Much of this site on a Sel1 repeat family protein from Sphingomonadales consists of strands and proline-rich loops, with nonpolar patches lying beside charged side chains. A binder must pair with exposed backbone and cover those patches without burying a charge that has no partner. All structures and outcomes described here were computed, and none was measured in an experiment.

Target sequence: MAIAGCATPSSPPICAALRGVGAVPITGAAGVTRIRYTYADEAMRLPHLQCRADQGDRTAMVELARALETGSGVARDDSRAAALYEKAAQDRPAFTSIYSPPVRPGGAGQVMMIPNADGGPGNAEAKYRLGHMLVEGRGIARDADRGRQLITEAERKHGRADDPGGI

Starting design, an 87-residue minibinder: NSSDEAPLYIHIMIFKDKNGNSIFMIIIKIFDGFIITFSKPGKGNITEKEIKEMIEEAIKEVEERKKEEPALAEVYQHIIDILKAKL

Predicted complex (target, then binder):
Amino acid sequence: MAIAGCATPSSPPICAALRGVGAVPITGAAGVTRIRYTYADEAMRLPHLQCRADQGDRTAMVELARALETGSGVARDDSRAAALYEKAAQDRPAFTSIYSPPVRPGGAGQVMMIPNADGGPGNAEAKYRLGHMLVEGRGIARDADRGRQLITEAERKHGRADDPGGI
Amino acid sequence: NSSDEAPLYIHIMIFKDKNGNSIFMIIIKIFDGFIITFSKPGKGNITEKEIKEMIEEAIKEVEERKKEEPALAEVYQHIIDILKAKL
Repeated sequence: MAIAGCATPSSPPICAALRGVGAVPITGAAGVTRIRYTYADEAMRLPHLQCRADQGDRTAMVELARALETGSGVARDDSRAAALYEKAAQDRPAFTSIYSPPVRPGGAGQVMMIPNADGGPGNAEAKYRLGHMLVEGRGIARDADRGRQLITEAERKHGRADDPGGI
Repeated sequence: NSSDEAPLYIHIMIFKDKNGNSIFMIIIKIFDGFIITFSKPGKGNITEKEIKEMIEEAIKEVEERKKEEPALAEVYQHIIDILKAKL
């Protein structure tokens, strides 16, 4: 009895496949794994970071925004930094829905909730840094009330925003 | 350096709907923006034999990717090892 799998990546692995960029697993215990990027040329770090941010990697958005705030390896750009922090600070739904088709023709299908692999609270560092930029009006129009709210949110302990790998 | 690292997520799940269908899913998130999903619907309860066959098919796919993407070979092998431990 053969089982046909449908292996469909939600996006191509373009950032991991950039020339001169690879990755290795780093793990201490079974079932808990992290991936460390490797660079044949250190100059690939920034293009890789930009690609990851473009693909929705919240950690990369924050690191790129920090570089833009300080002018580290890129020209300083507070407006672009604030925009990246804003994207990284957004909560994403913890679950998504899929349609389960009917068992019989003409029957009723169902909507099912499954975990969203990219879900969860927005990045806490992004909330903290954006919050300060809003209080100061730096790179973004000043909004001290919103800024203080974000800083408060960043200081709360969240659930597992950086989950270790699981099965 | 935490900016050079990302968590690896592997989720193996079975869902049942009200009609008695099951959906078996394996979700592998290697990096943000790089997710491999295997899914198989089935009538009624999915058997342990069917689960093992679906895991074996996922292993075959990851082995193929390992050949195609040598820069990620160690990551793919680690995923294969985790999946084999579930057989």

Each trial modified the binder and was compared with the best design so far. Substitutions were carried forward only where stated.

## Trial 1

In I23V/E74V/K86F, the original I23 lay against target M112 and E74 against target P25, while K86 had no lasting contact. The variant came out far behind in the prediction. No reliable complex emerged, so the loss could not be traced to any one substitution.

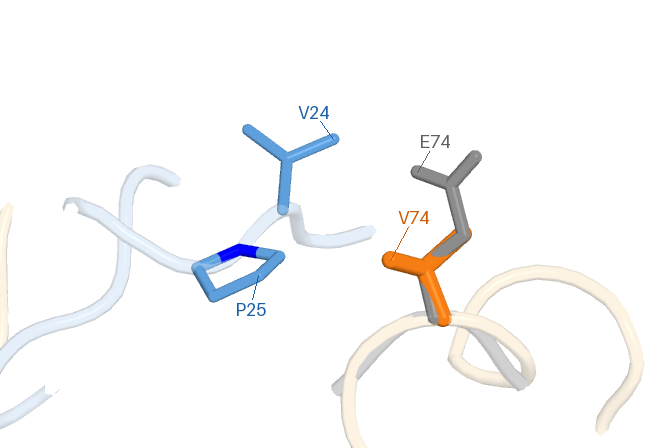
E74V beside target V24 and P25, with the old side chain gray, the new one orange and target residues blue. Here and below, any dashes link polar atoms that lie close in one sampled model; the discussion ignores those that don't recur across predictions.

## Trial 2

D4E/L8S altered two residues that paired with target backbone, at Y37 and T33 respectively. D4 also formed a salt bridge with target R45, and L8 covered target T33 and I35. The predicted effect was strongly negative, and the binder could not be placed with confidence. Serine may have exposed the nonpolar patch, or the longer acid may have fitted poorly.

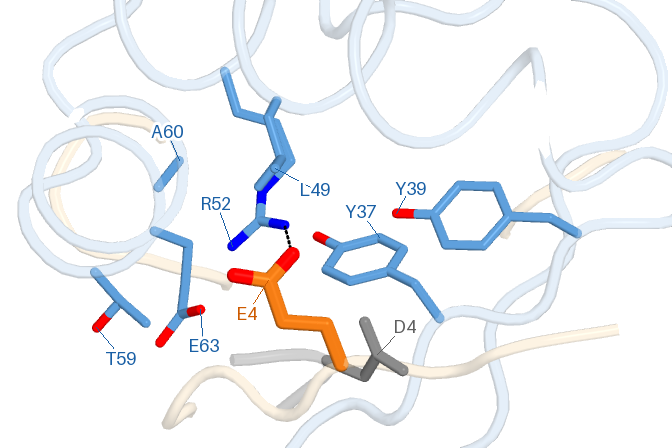
D4E with target Y37, Y39, R52 and E63.

## Trial 3

F34K/K43H/V75I replaced F34, which rested on target P13, the unengaged K43, and V75, which met target A23, V24 and I35. This design was predicted to bind more weakly. K34 still reached P13, H43 grazed target V103, and I75 added target P25. Binder A71, however, lost its backbone hydrogen bond to A23, perhaps displaced by the larger side chain nearby.

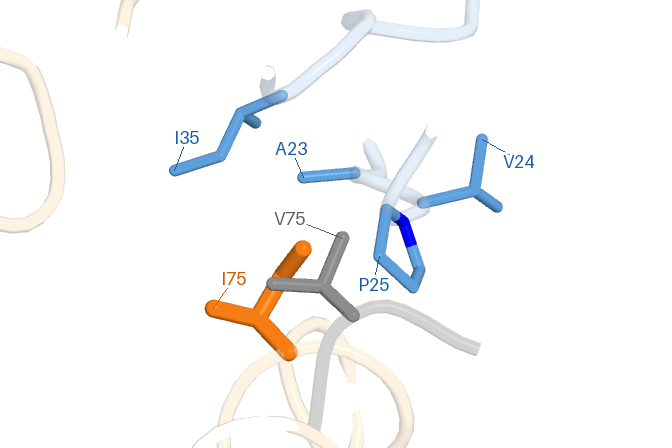
V75I with target A23, V24, P25 and I35.

## Trial 4

E50H/V75L/K86L changed V75 again, together with two residues lacking stable contacts. The prediction was essentially unchanged. L75 retained only target I35, and the A71 backbone bond disappeared. A new salt bridge from binder D32 to target R58 may have compensated.

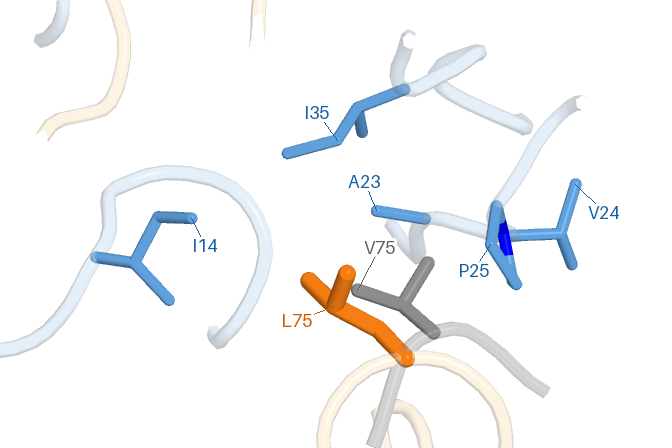
V75L with target I14, A23, V24 and I35.

## Trial 5

Y9P replaced a first-strand tyrosine that touched target P164. It was computed to be highly unfavorable, yielding no dependable complex. Proline lacks an amide hydrogen and restricts the backbone, so it probably disrupted the strand next to L8, which paired with the target.

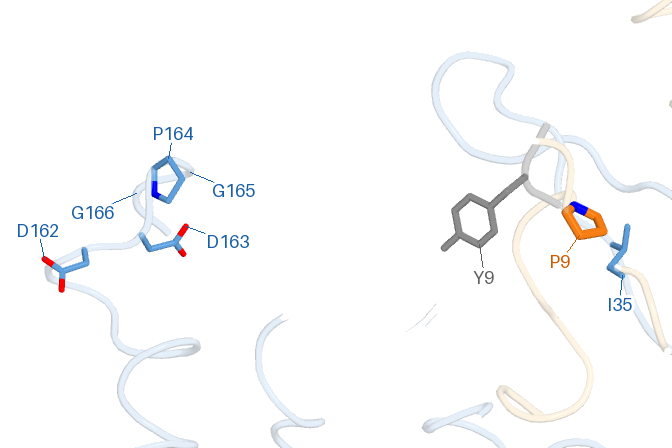
Y9P with target I35 and P164.

## Trial 6

Before A6R/D17S/F31M, A6 paired with the backbone of target I35, D17 brushed target Q110, and F31 contacted target A16, I35 and Y37. The variant came out level in the prediction. R6 kept the backbone bond and formed a salt bridge with target D57, but approached the like charge of target R52. S17 met target M112, whereas M31 disengaged. Gains and losses plausibly cancelled.

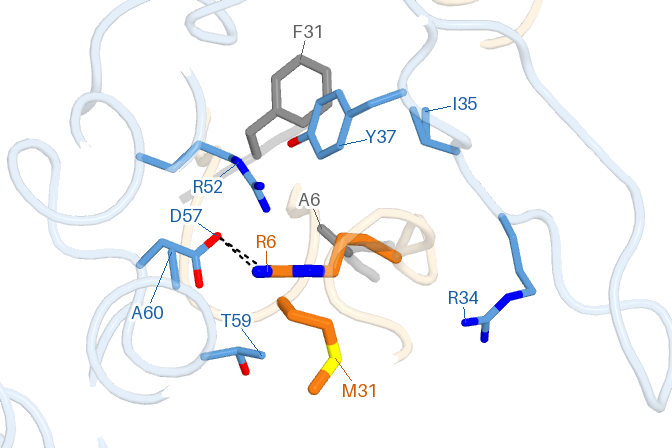
A6R and F31M with target I35, Y37, R52 and D57.

## Trial 7

L72Y exchanged a loop leucine that lay against target A16. The design was expected to be a stronger binder, and the substitution was kept. The binder shifted, placing Y72 against target G22 and A23, and its A6 against target Y37. A broad ring probably covered these small residues better than leucine could.

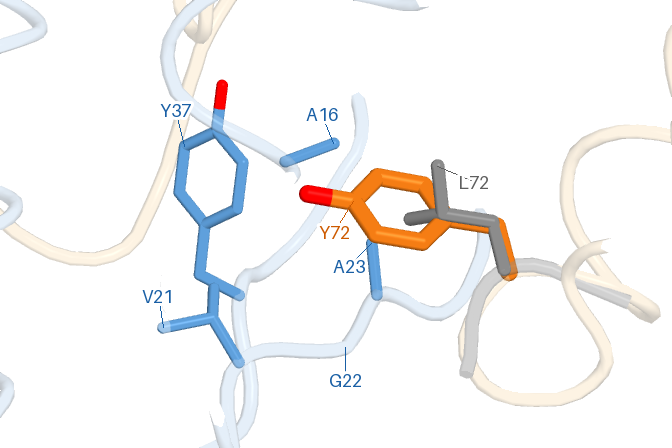
L72Y with target A16, G22, A23 and Y37.

## Trial 8

In D17M/I35V/P41V, D17 had contacted target Q110, I35 had skimmed target S11, and P41 had no persistent partner. The predicted effect was positive, and all three were carried forward. M17 spanned target S100, Q110 and M112, V35 reached target A117, and V41 lightly touched target M1 and S100. Flexible, uncharged methionine may have suited that strand surface, although its contribution was not isolated.

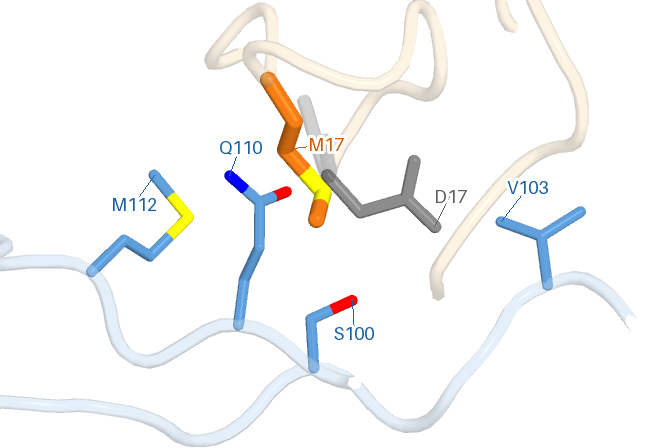
D17M with target S100, Q110 and M112.

## Trial 9

E5Q/M17F removed that methionine and the charge of E5, which formed salt bridges with target R34 and R36. Weaker binding was predicted. The binder docked differently, and neither new residue held a contact. Either the lost charge pairing or the rigid ring could have been responsible.

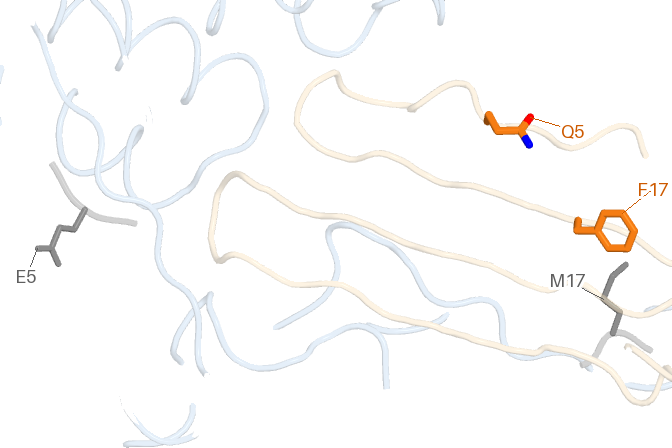
E5Q and M17F, with the old binder overlaid on the new pose and no target residue near enough to draw.

## Trial 10

F31Y/Y72D altered F31, by then against target R52, Q55 and D57, and Y72, which touched target C15, A16, A23 and Y37 and hydrogen-bonded to target H48. The pair came out well behind in the prediction. Y31 retained only D57, and D72 met only target I14. A short acid was probably a poor replacement for a ring in these largely nonpolar surroundings.

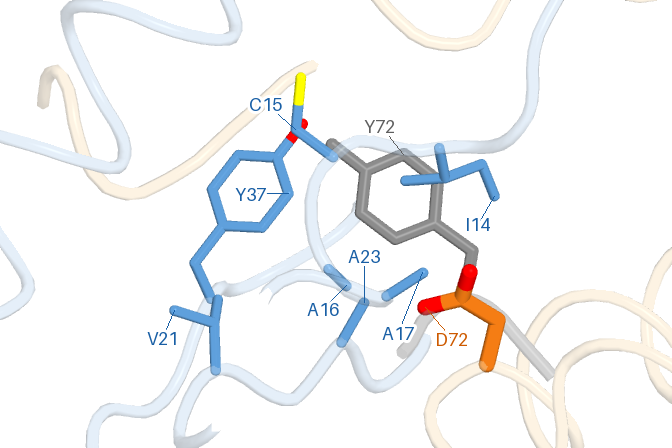
Y72D with target I14, A16, A23 and Y37.

## Trial 11

Y72L alone restored the starting residue in place of that tyrosine. The reversal was computed to be unfavorable. L72 touched target I14 and A23, but neither Y37 nor H48. Together with trial 7, this supported a preference for tyrosine, probably reflecting its ring and its capacity to hydrogen-bond.

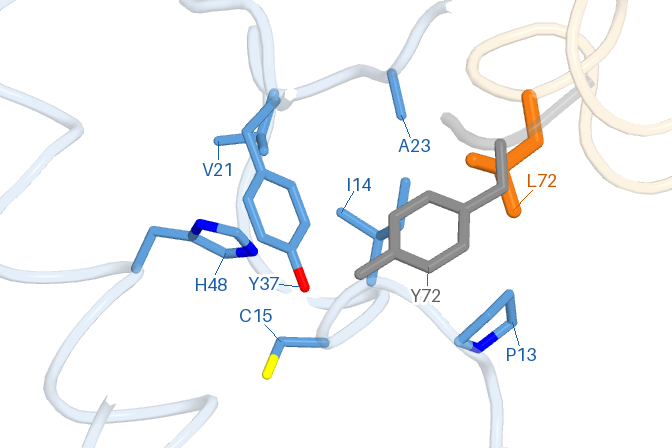
Y72L with target I14, A23, Y37 and H48.

## Trial 12

F15S/V35A/V75F changed three nonpolar contacts: F15 with target M112 and I114, V35 with target A117, and V75 with target A23, V24 and I35. A much weaker binder was expected. S15 hardly reached M112, A35 made a backbone hydrogen bond to target S11, and F75 contacted target I14 and I35. Lost nonpolar coverage and excess bulk at position 75 were both plausible causes.

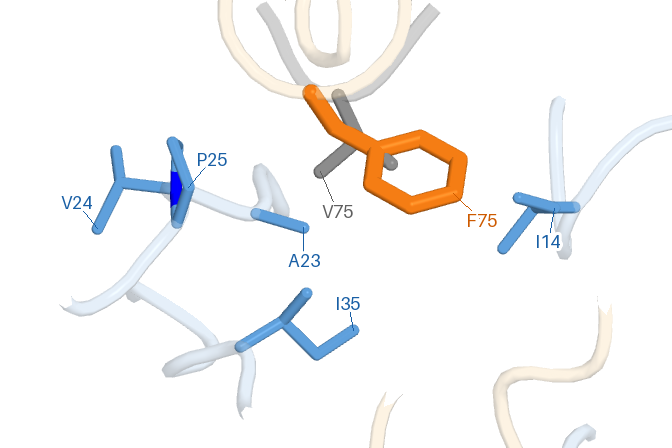
V75F with target I14, A23, V24 and I35.

## Trial 13

Y76P/H78Y fell in the second helix, where Y76 grazed target A16, and H78 touched target P25 and hydrogen-bonded to target T33. The predicted effect was sharply negative. Y78 preserved the histidine's contacts, while P76 made none that lasted. Distortion of the helix by proline was the likelier explanation.

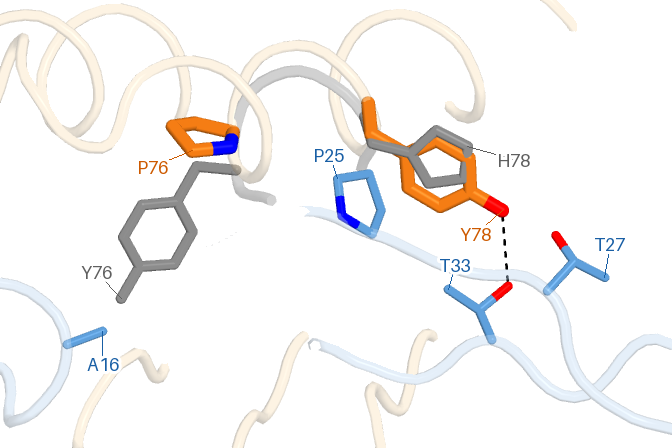
Y76P and H78Y with target A16, P25 and T33.

## Trial 14

D32Q/K43Y replaced K43, marginally in contact with target V103, and D32, which formed backbone hydrogen bonds and a salt bridge at target D57 and R58, despite lying near the acidic D57 and D118. The design was predicted to bind far more weakly. Y43 settled against V103, but Q32 only brushed the target. Losing the R58 interactions may have outweighed any relief of repulsion.

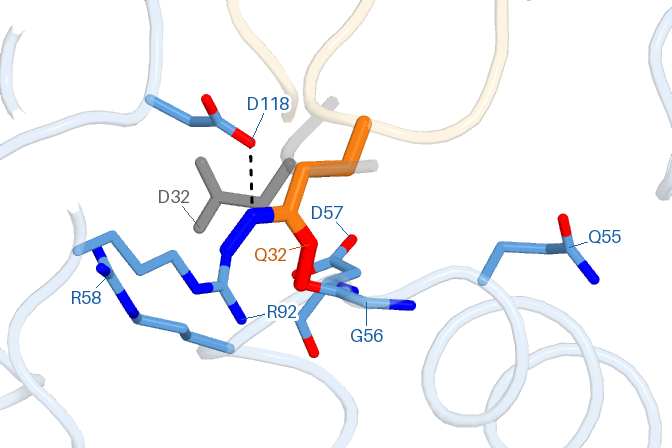
D32Q with target D57, R58 and D118.

## Trial 15

F31G/I82T removed the ring lying against target R52, Q55 and D57 and changed an isoleucine with no regular target partner. The variant came out ahead in the prediction, and both substitutions were retained. G31 scarcely touched D57, and T82 remained unengaged. The binder resettled, gaining contacts with target I26, Y37 and A117 while losing others. Glycine may have freed the loop, but the contacts alone did not explain the gain.

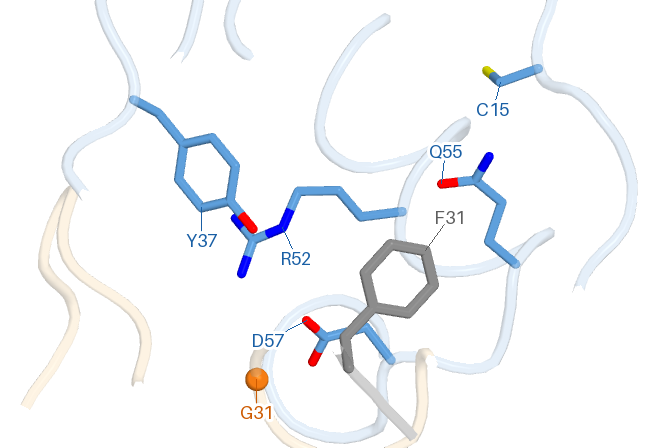
F31G with target R52, Q55 and D57.

## Trial 16

E5M acted alone on the glutamate that touched target I26 and formed salt bridges with target R34 and R36. It was computed to be unfavorable. M5 lay along target R34, I35 and R36 but could not pair with their charges. Consistent with trial 9, the arginines appeared to favor an acid.

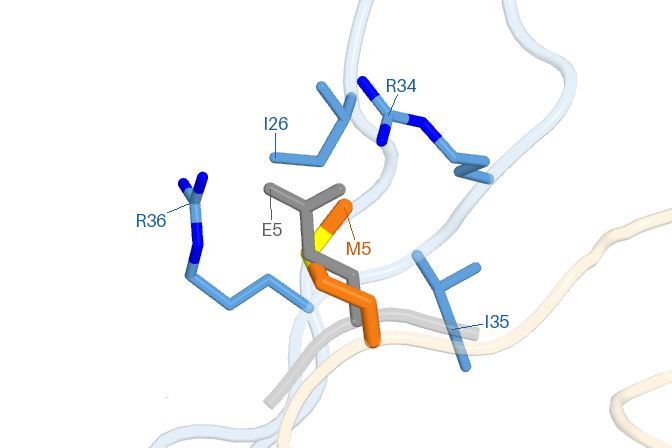
E5M with target I26, R34, I35 and R36.

## Trial 17

T37Y/E69W/Y72M changed three hydrogen-bonding residues: T37 paired with the backbone of target S10, E69 bonded to target C15 and Q55, and Y72 to target H48. Much weaker binding was predicted. Y37 of the binder met target P9, W69 met target P12, A16 and A17, and M72 kept only target A23. The new nonpolar contacts apparently could not replace the lost hydrogen bonds.

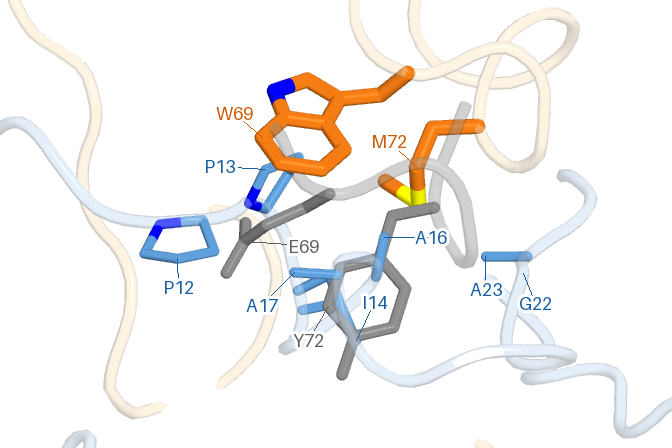
E69W and Y72M with target P12, A16, A17 and A23.

## Trial 18

In G33D/R65L/A71T, G33 had lain loosely near target D57 and D118, R65 had hydrogen-bonded to the backbone of target P12 and P13, and A71 had paired with target A23. The design fell far behind in the prediction. D33 bonded to target Y37, and T71 added a bond to target V21, but L65 merely touched P12. Losing the arginine's hydrogen bonds, or constraining a glycine loop, could account for this.

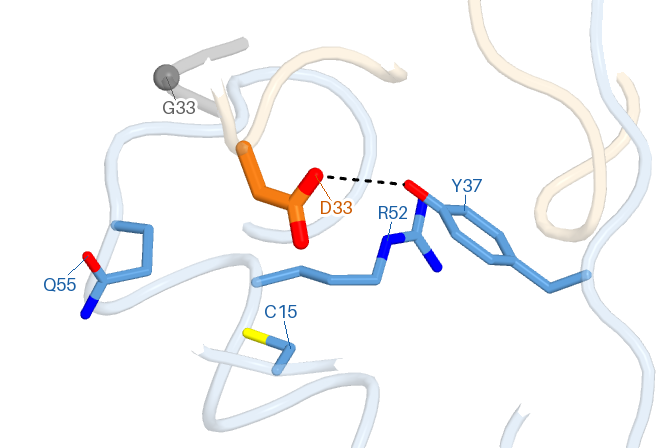
G33D with target Y37, R52 and Q55, the old binder overlaid on the new pose.

## What the predictions favored

The best design overall came from trial 15 and carried D17M/F31G/I35V/P41V/L72Y/I82T. It was predicted to bind much more tightly than the starting design, with a confidently modelled interface.

Final design: NSSDEAPLYIHIMIFKMKNGNSIFMIIIKIGDGFVITFSKVGKGNITEKEIKEMIEEAIKEVEERKKEEPAYAEVYQHIIDTLKAKL

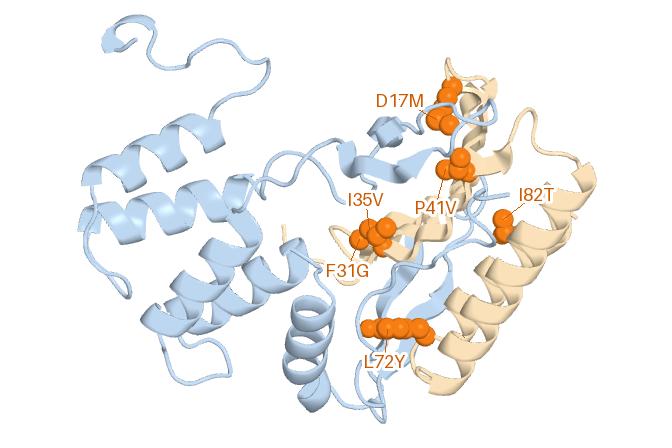
The whole final complex, with the target pale blue, the binder pale orange and side chains that differ from the start as orange spheres.

The predictions favored an intact first strand, with binder D4, A6 and L8 pairing with target Y37, I35 and T33. Single substitutions gave the clearest side-chain preferences: tyrosine at binder position 72, against target A23, Y37 and H48, and an acid at position 5, between target R34 and R36.

Evidence from combined substitutions was less certain. It favored nonpolar binder residues at 8, 15 and 17, with methionine at 17 against target S100 and M112, a compact valine at 75, and glycine at 31. It also supported keeping binder D32 opposite target R58, and the hydrogen bonds from R65 and E69 to the target's P12–C15 loop. The predictions argued against proline in the first strand or second helix, and against trading salt bridges or hydrogen bonds for nonpolar bulk.